Student: An aspartate in a target loop sits among tryptophan, leucine and arginine side chains of an antibody Fv. The target is a bacterial molybdopterin cofactor biosynthesis MoaD-related C-terminal domain-containing protein.

Its sequence is: MIETITRELRGLPEWVLREYFTKLGGLPQPDGSYAGDGWQARLIQQPDLKRGGMTFCVYRLEFSGEQDVLRVVWPQFELKILRPGG

The starting antibody is: VH: EVKLQESGPGLVAPSQSLSITCTVSGFSSTSTVDNWVRQPPGKGLEWLGMISSDDTTAYNSALKSRLSISKDNSKSQVFLKMNSLQTDDTARYYCARSVFTGGRWYMTYWGQGTSVTVSS VL: DIELTQSPASLAVSLGQRATISCRASKSLSPLLSLLMFWYQQKPGQPPKLLIYLLSRRASGVPDRFWGSGSGTDFTLNIHPVEEEDAATYYCQHRFENIITFGAGTKLEIK

Backbone model:
Amino acid sequence: MIETITRELRGLPEWVLREYFTKLGGLPQPDGSYAGDGWQARLIQQPDLKRGGMTFCVYRLEFSGEQDVLRVVWPQFELKILRPGG
Amino acid sequence: EVKLQESGPGLVAPSQSLSITCTVSGFSSTSTVDNWVRQPPGKGLEWLGMISSDDTTAYNSALKSRLSISKDNSKSQVFLKMNSLQTDDTARYYCARSVFTGGRWYMTYWGQGTSVTVSS
Amino acid sequence: DIELTQSPASLAVSLGQRATISCRASKSLSPLLSLLMFWYQQKPGQPPKLLIYLLSRRASGVPDRFWGSGSGTDFTLNIHPVEEEDAATYYCQHRFENIITFGAGTKLEIK
Repeated sequence: MIETITRELRGLPEWVLREYFTKLGGLPQPDGSYAGDGWQARLIQQPDLKRGGMTFCVYRLEFSGEQDVLRVVWPQFELKILRPGG
Repeated sequence: EVKLQESGPGLVAPSQSLSITCTVSGFSSTSTVDNWVRQPPGKGLEWLGMISSDDTTAYNSALKSRLSISKDNSKSQVFLKMNSLQTDDTARYYCARSVFTGGRWYMTYWGQGTSVTVSS
Repeated sequence: DIELTQSPASLAVSLGQRATISCRASKSLSPLLSLLMFWYQQKPGQPPKLLIYLLSRRASGVPDRFWGSGSGTDFTLNIHPVEEEDAATYYCQHRFENIITFGAGTKLEIK
């Protein structure tokens, strides 16, 4: 069964998110999504968020895959977006 | 249907370079990962390296200094180059492709392989 | 960095019995890395054929008498019941960050 996790990501530029996908074994697809073994992720650019003179990248993430694969893969990706850089 | 065909020199002298071409037919519109794998006579499989459709490469660390993988999308070809051949590089060389099908990377196509002998 | 040790190197099994082939990783694999285990079948004169992907999923056209399992350091391919066409060499394979490692292979014969 294919499951989809949706999140709004703020303050992470695309090249950082691409690196996180690559660490999970993901490769870019012609449609702009990233695909690994048993999972796929899509980033949908949103309008930038402006707060206090600062500008933040905003993406809507759609992370999908087989349920058993997501149980293992998603926590690893989620840790990255909660603790950027490490 | 995806089909792969390796083409190489057959016989190579020691210390020379090897060039093998993998020609792919049965074109797919999805992203791919192309791998090179060799098998010495009577022995097991050894992965050499890969190139993805976005030009990402990775190589077997023990062989990395001698390997180069490239491609030409207009001709549907993937290339393996290997320098400084020795007799223990004698093997059957395969190309193998994984395609993204139905949202998954679980199909792999293999060529028949091409035999390379390194001998004086 | 991960090495795979297959055992036994060769195995003779009677028709209809179970064959169990082991693949041991050089270090314990996390649940994520354990999913990236694959099995291949190679018959003489033929290229390898994918049997099992993502630890336990059968490739298209592979009968359900083949199954894979494992975690940590210990992974297995099981064949039950063994049929004559199963005589082949079997390889485990792991993928990590686009690096692929194969085991040395296990030759299965039908006695």

How should I read this interface?

Tutor: Every structure and every shift in binding here is computed from a model, and none is measured. H: and L: mark the antibody's heavy and light chains, each numbered sequentially, and target residues have no prefix. Your aspartate is Asp37, which forms a salt bridge with L:Arg95.

Student: The first variant changes L:arginine 57 to methionine and L:glutamate 97 to serine. The arginine forms a salt bridge with Asp68, and the glutamate grazes Lys23. What happens?

Tutor: Predicted binding is reduced, so the starting design remains the running best. No reliable pose emerges, which leaves the loss of that charge pair as only a plausible cause.

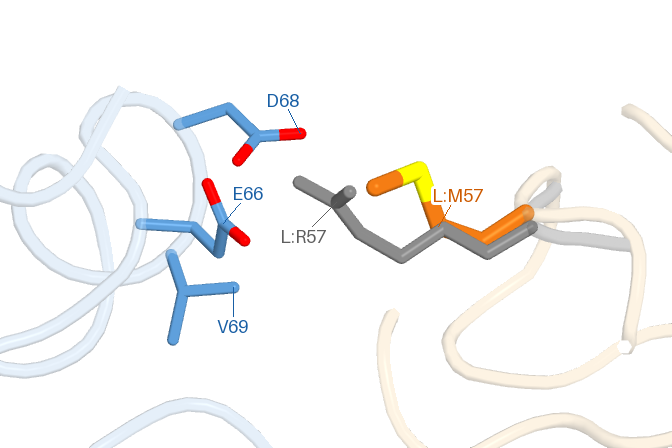
L:arginine 57 to methionine, overlaid on the earlier pose near Glu66, Asp68 and Val69, with the old side chain gray, the new one orange and the target blue. Throughout, dashed lines are the polar contacts of just the one model drawn; only those that persist from model to model count as bonds in the text.

Student: What about H:tryptophan 105 to glutamine with L:leucine 54 to methionine? The tryptophan lies against Leu27, Ala35, Gly36 and Asp37 and hydrogen-bonds to the Ala35 backbone. The leucine touches Asp37.

Tutor: Predicted binding is essentially unchanged, and neither is kept. The glutamine has no lasting contact, and H:Arg104 loses its salt bridge to Glu66. Other packing may compensate, as the methionine adds Val69 and H:Phe100 gains Leu27 and Gly36.

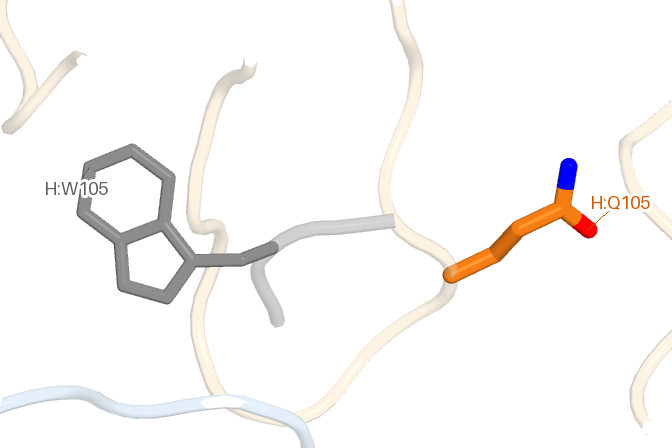
H:tryptophan 105 to glutamine, with the earlier binder overlaid on the new pose.

Student: H:Asp54 rests against Pro28. How does H:aspartate 54 to leucine fare?

Tutor: It is predicted to stabilize the complex and becomes the running best. Leucine covers Pro28, Gln29 and Pro30, while H:Met50 and H:Thr56 settle against Leu27. Proline rings offer a nonpolar surface, which probably suits leucine better than a carboxylate that prefers water.

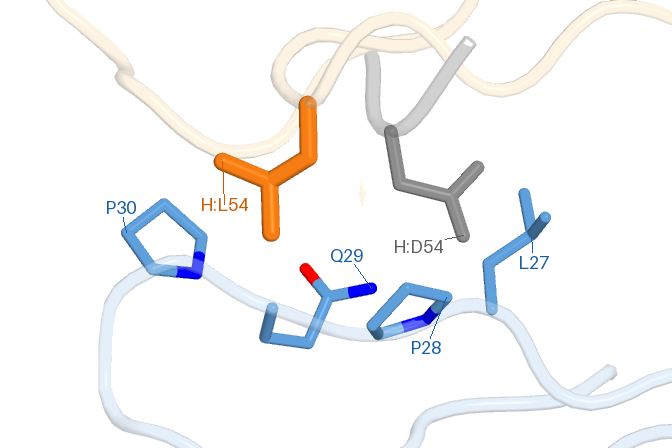
H:aspartate 54 to leucine beside Leu27, Pro28, Gln29 and Pro30.

Student: And L:leucine 36 to valine, where the leucine touches Asp37?

Tutor: There is no clear predicted gain or loss, so leucine stays. Valine also reaches Asp37, suggesting that the extra length matters little here.

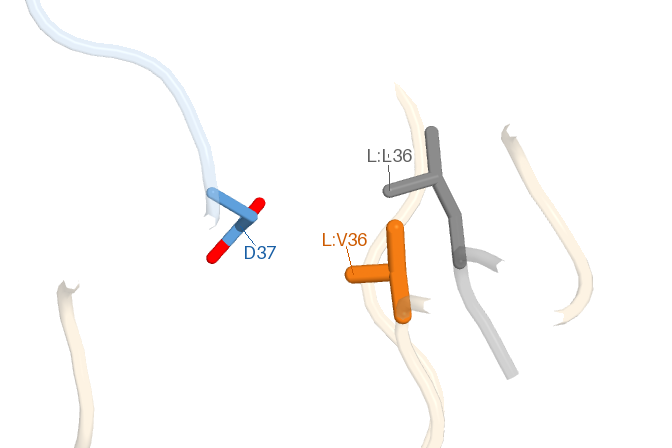
L:leucine 36 to valine beside Asp37.

Student: Take H:arginine 104 to lysine with L:arginine 57 to glutamine. Both arginines now pair with Glu66, and L:Arg57 also with Asp68.

Tutor: This is expected to reduce affinity and is dropped. Lysine preserves its salt bridge, but glutamine holds no steady contact. Leaving the acidic patch with less positive charge and nothing in exchange is the likely cost, though neither change is isolated.

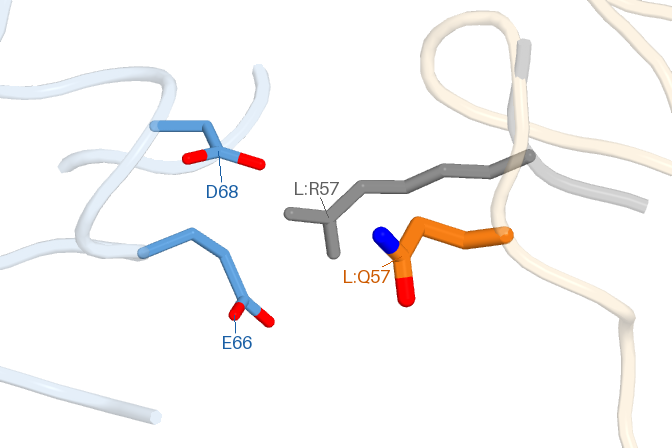
L:arginine 57 to glutamine near Glu66 and Asp68.

Student: What of H:threonine 30 to aspartate with H:phenylalanine 100 to leucine? The threonine brushes Pro30, and the ring meets Ala35 and Gln40.

Tutor: Predicted binding stays level, and the running best stands. Aspartate sits against Pro30, and leucine against Gln29 and Ala35, so a smaller hydrophobic group seems adequate on these strands.

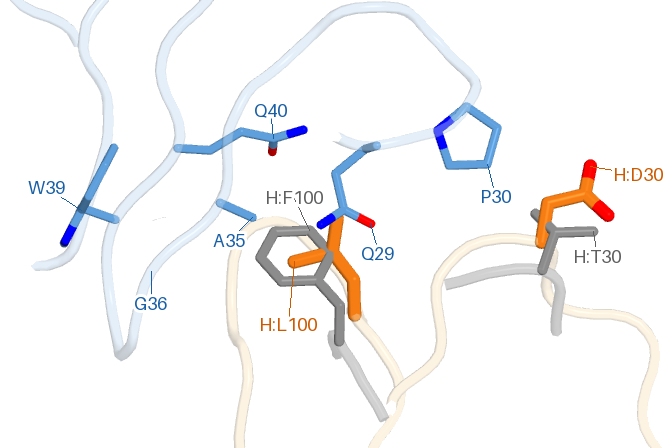
H:phenylalanine 100 to leucine and H:threonine 30 to aspartate near Gln29, Pro30, Ala35 and Gln40.

Student: Next come H:tryptophan 105 to arginine and L:leucine 32 to phenylalanine. The tryptophan now contacts Gln29, Ala35 and Gly36, keeping its backbone hydrogen bond. The leucine lies on Val72, Val73 and Gln76.

Tutor: Predicted binding is improved, and both enter the running best. Arginine hydrogen-bonds to the Gly25 backbone and leans on Leu27. Phenylalanine keeps the leucine's partners and adds Leu24. A larger ring spanning nonpolar residues from separate helices may help, but either change could be responsible.

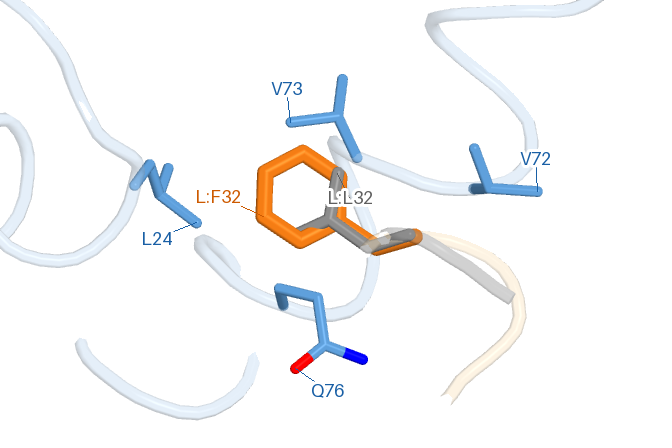
L:leucine 32 to phenylalanine among Leu24, Val72, Val73 and Gln76.

Student: H:Met107 has no regular partner on the target. Does H:methionine 107 to phenylalanine matter?

Tutor: Expected affinity is about the same, so methionine remains. The ring does not engage the target either, and contacts gained and lost nearby may cancel.

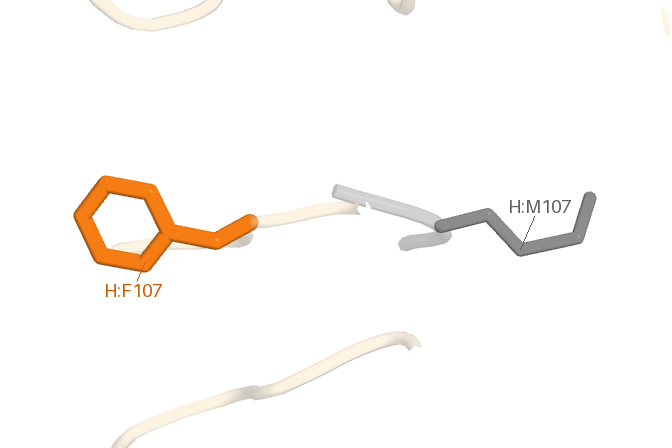
H:methionine 107 to phenylalanine, with the earlier binder overlaid on the new pose.

Student: How about L:arginine 57 to asparagine with L:glutamate 97 to tryptophan? The arginine pairs with Glu66 and Asp68, and the glutamate now rests on Lys23.

Tutor: That gives a large predicted loss, and neither is kept. Asparagine loses hold of the acids, while tryptophan only skims Lys23, Leu24, Gly25 and Asp37. L:Phe32 also leaves Leu24, and L:Pro31 leaves Val72. Lost charge pairing and poorly accommodated bulk could both contribute.

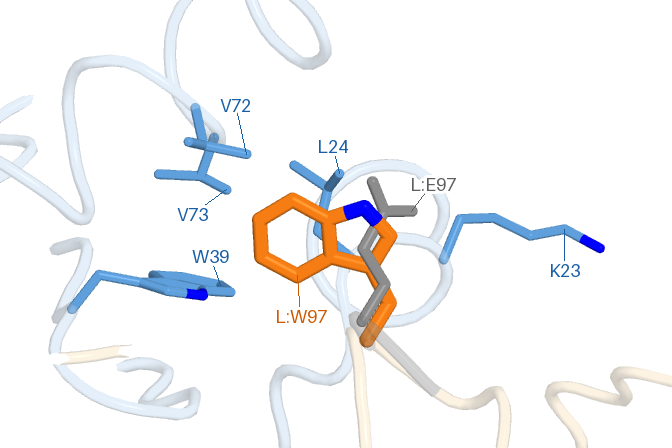
L:glutamate 97 to tryptophan near Lys23, Leu24 and Trp39, with the earlier binder overlaid on the new pose.

Student: And H:serine 52 to isoleucine with H:arginine 105 to aspartate? The serine just reaches Leu27, while the arginine contacts Leu27 and the Gly25 backbone.

Tutor: The pair is predicted to destabilize the complex greatly and is discarded. Isoleucine meets Leu27, but aspartate finds no stable partner, and H:Leu54 slips off Pro28 and Gln29. A short carboxylate cannot donate the arginine's hydrogen bond and may be repelled by the site's acids, although the isoleucine could share the blame.

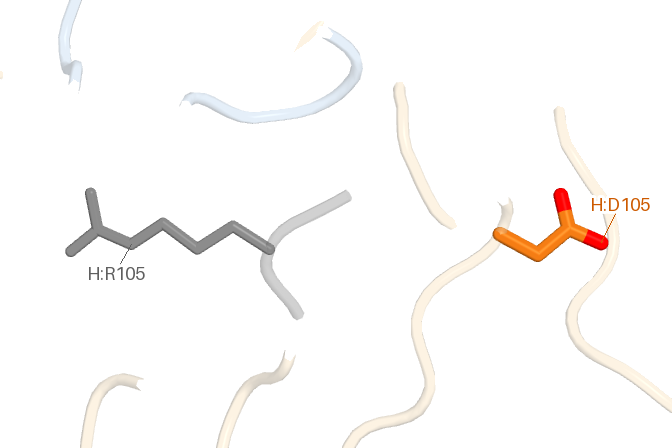
H:arginine 105 to aspartate, with the earlier binder overlaid on the new pose.

Student: Consider L:leucine 54 to arginine with L:arginine 57 to tyrosine. The leucine touches Asp37, and the existing arginine bridges to Glu66 and Asp68.

Tutor: Predicted binding is reduced, leaving the running best as it is. The new arginine takes over those salt bridges and touches Val69, while tyrosine hydrogen-bonds to Asp68. These contacts look reasonable and do not readily explain the loss, though the leucine's packing against Asp37 is gone.

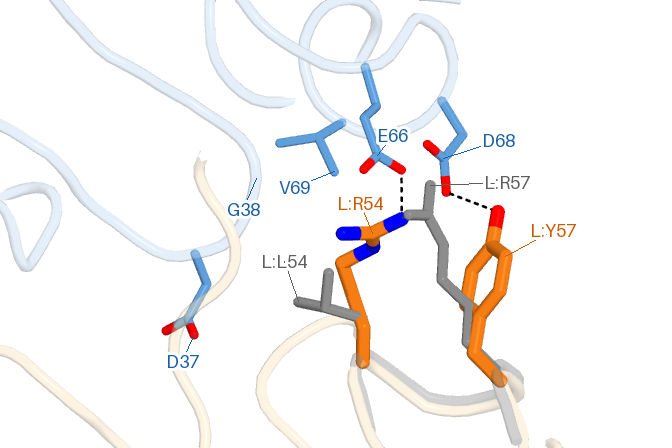
L:leucine 54 to arginine and L:arginine 57 to tyrosine near Asp37, Glu66, Asp68 and Val69.

Student: What follows from H:threonine 30 to arginine with H:leucine 54 to valine? The threonine grazes Pro30, and the leucine spans Pro28 through Pro30.

Tutor: Modelled binding hardly moves, so neither carries forward. Arginine lies against Pro30, and valine gives up Gln29 but keeps the prolines. That suggests covering the prolines is the useful part.

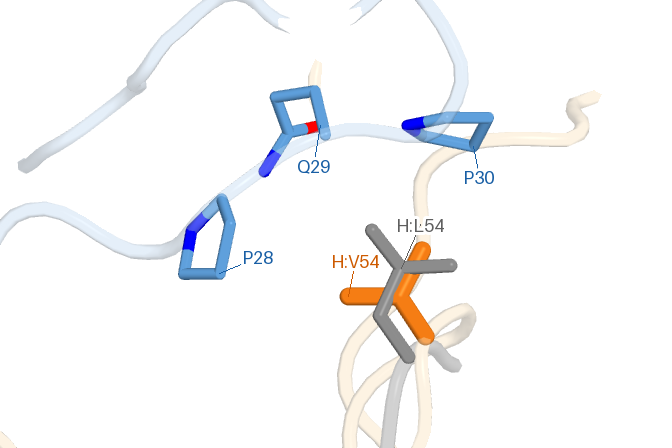
H:leucine 54 to valine beside Pro28, Gln29 and Pro30.

Student: L:Phe96 lacks a consistent target contact. What does L:phenylalanine 96 to histidine do?

Tutor: It leaves predicted binding about unchanged and is not adopted. Histidine also stays off the target, which probably explains the tolerance.

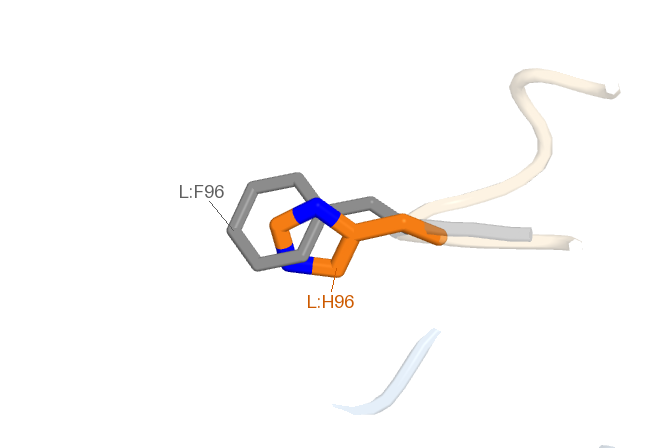
L:phenylalanine 96 to histidine, with no target residue close enough to draw.

Student: What about H:threonine 30 to aspartate alone, at the fringe of Pro30?

Tutor: The prediction is neutral, and threonine stays. Aspartate likewise only brushes Pro30, so the position appears peripheral.

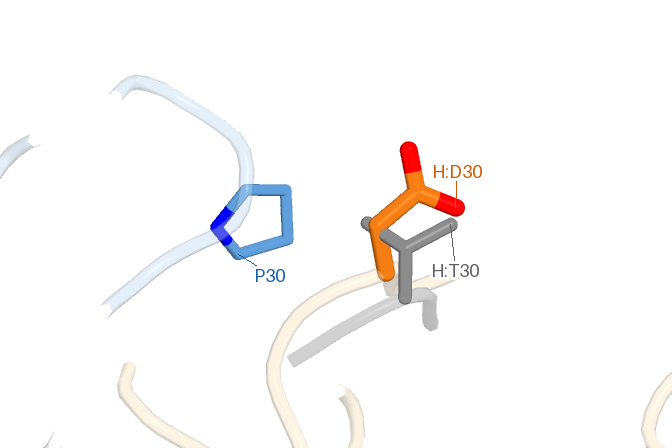
H:threonine 30 to aspartate near Pro30.

Student: H:Ser31 hydrogen-bonds to Gln29. How does H:serine 31 to glycine turn out?

Tutor: No real shift in affinity is expected, and serine is retained. Glycine makes only glancing contact with Gln29 and Pro30, and H:Leu54 loses Pro30. The hydrogen bond may be worth little because water can replace it.

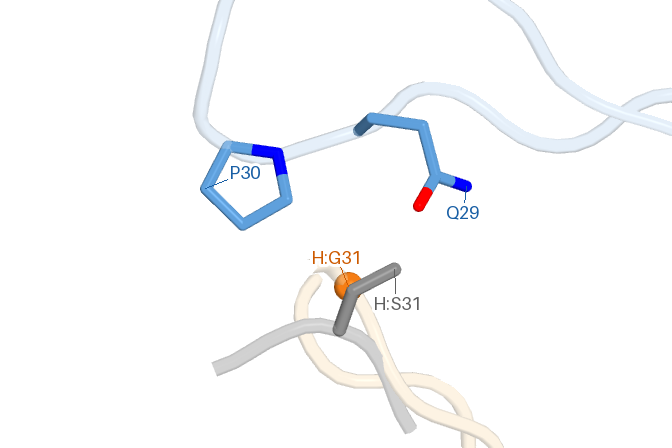
H:serine 31 to glycine near Gln29 and Pro30.

Student: Then there is L:leucine 55 to alanine with L:arginine 57 to valine. The leucine has no steady partner, and the arginine pairs with Glu66 and Asp68.

Tutor: This variant is expected to enhance affinity and becomes the running best. The pose shifts, with valine against Val69 and Val72 and alanine off the target. H:Arg105 now forms a salt bridge with Glu66 and H:Phe100 reaches Asp37, while some heavy-chain packing at Leu27 and Gln29 disappears. Plausibly, L:Arg57 becomes dispensable when its replacement fits the nonpolar helix face and another arginine serves the acids. The alanine's share cannot be separated.

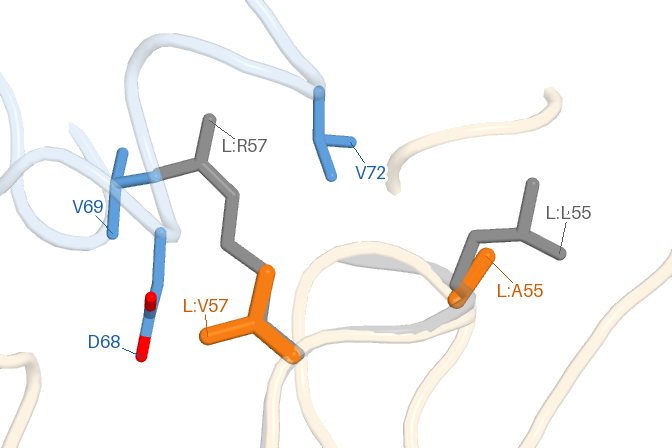
L:arginine 57 to valine and L:leucine 55 to alanine near Asp68, Val69 and Val72, with the earlier binder overlaid on the new pose.

Student: What about H:arginine 104 to alanine with L:phenylalanine 32 to histidine? The arginine now skims Ile2 and Gly38. The phenylalanine sits among Tyr20, Lys23, Leu24, Gln76, Phe77 and Lys80.

Tutor: Predicted binding is sharply reduced, and both are rejected. Without a dependable pose, the new contacts are unknown. The more polar histidine may suit that largely hydrophobic pocket poorly, but removing a positive charge could also matter.

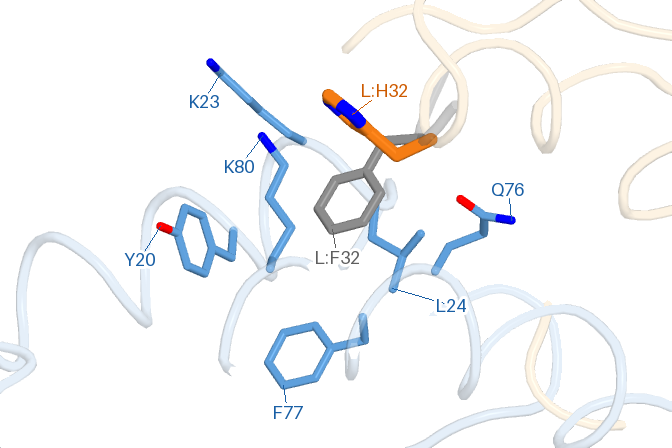
L:phenylalanine 32 to histidine, overlaid on the earlier pose among Tyr20, Lys23, Leu24, Gln76, Phe77 and Lys80.

Student: And H:serine 52 to alanine with H:threonine 56 to isoleucine? Neither old residue holds a target contact in this pose.

Tutor: Computed binding is much the same, so neither is taken up. Alanine grazes Leu27, isoleucine meets Pro28, and H:Tyr106 gains a hydrogen bond to Asp37 as H:Phe100 leaves it. These trades seem to balance.

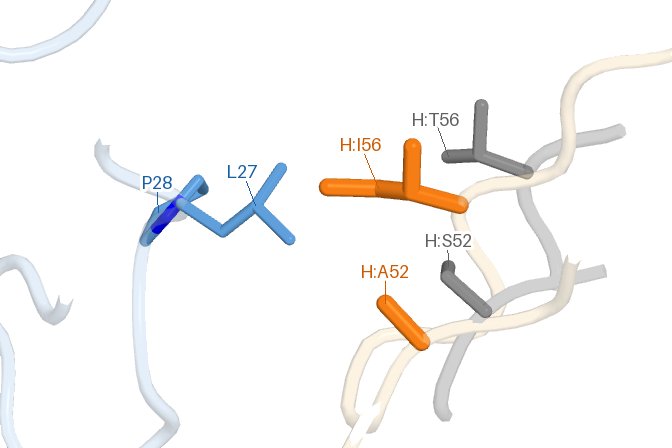
H:threonine 56 to isoleucine and H:serine 52 to alanine beside Leu27 and Pro28.

Student: Which design is best overall?

Tutor: The one carrying H:Leu54, H:Arg105, L:Phe32, L:Ala55 and L:Val57. It shows a large predicted gain over the start, and its interface is modelled with confidence.

Its sequence is: VH: EVKLQESGPGLVAPSQSLSITCTVSGFSSTSTVDNWVRQPPGKGLEWLGMISSLDTTAYNSALKSRLSISKDNSKSQVFLKMNSLQTDDTARYYCARSVFTGGRRYMTYWGQGTSVTVSS VL: DIELTQSPASLAVSLGQRATISCRASKSLSPFLSLLMFWYQQKPGQPPKLLIYLASVRASGVPDRFWGSGSGTDFTLNIHPVEEEDAATYYCQHRFENIITFGAGTKLEIK

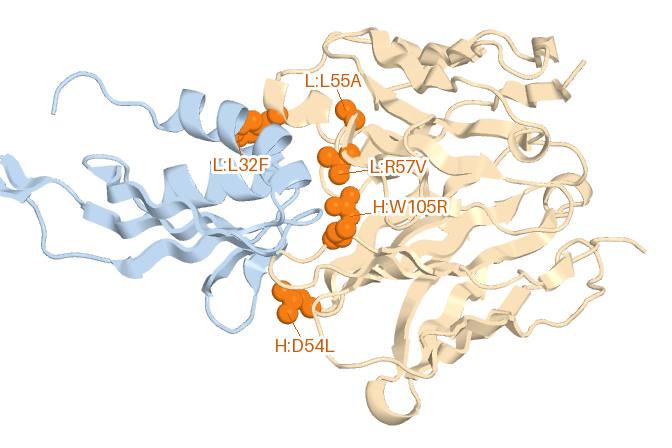
The whole final complex, with the target pale blue, the binder pale orange and side chains that differ from the start as orange spheres.

Student: So what does this target want from a binder?

Tutor: The predictions favor nonpolar side chains on its helices: an aromatic L:Phe32 in the pocket lined by Tyr20, Leu24 and Phe77, and aliphatic L:Leu35, L:Leu54 and L:Val57 along Val69, Val72 and Val73. They also favor leucine or valine at H:54 against Pro28, where leucine gives the only predicted gain traced to a single change, and a hydrophobic residue such as H:Phe100 over Ala35.

For the acids, they favor positive partners, with L:Arg95 at Asp37 and H:Arg105 at Glu66 and Asp68. H:Phe100, H:Tyr106, L:Phe38 and L:Tyr53 surround Asp37 with rings. Changes at H:30, H:31, H:107 and L:96 make little predicted difference.

The warnings are less certain because they come from paired changes. The predictions argue against aspartate at H:105, histidine at L:32, tryptophan at L:97, arginine at L:54, and giving up the salt bridges at L:57 without nonpolar packing at that position in return.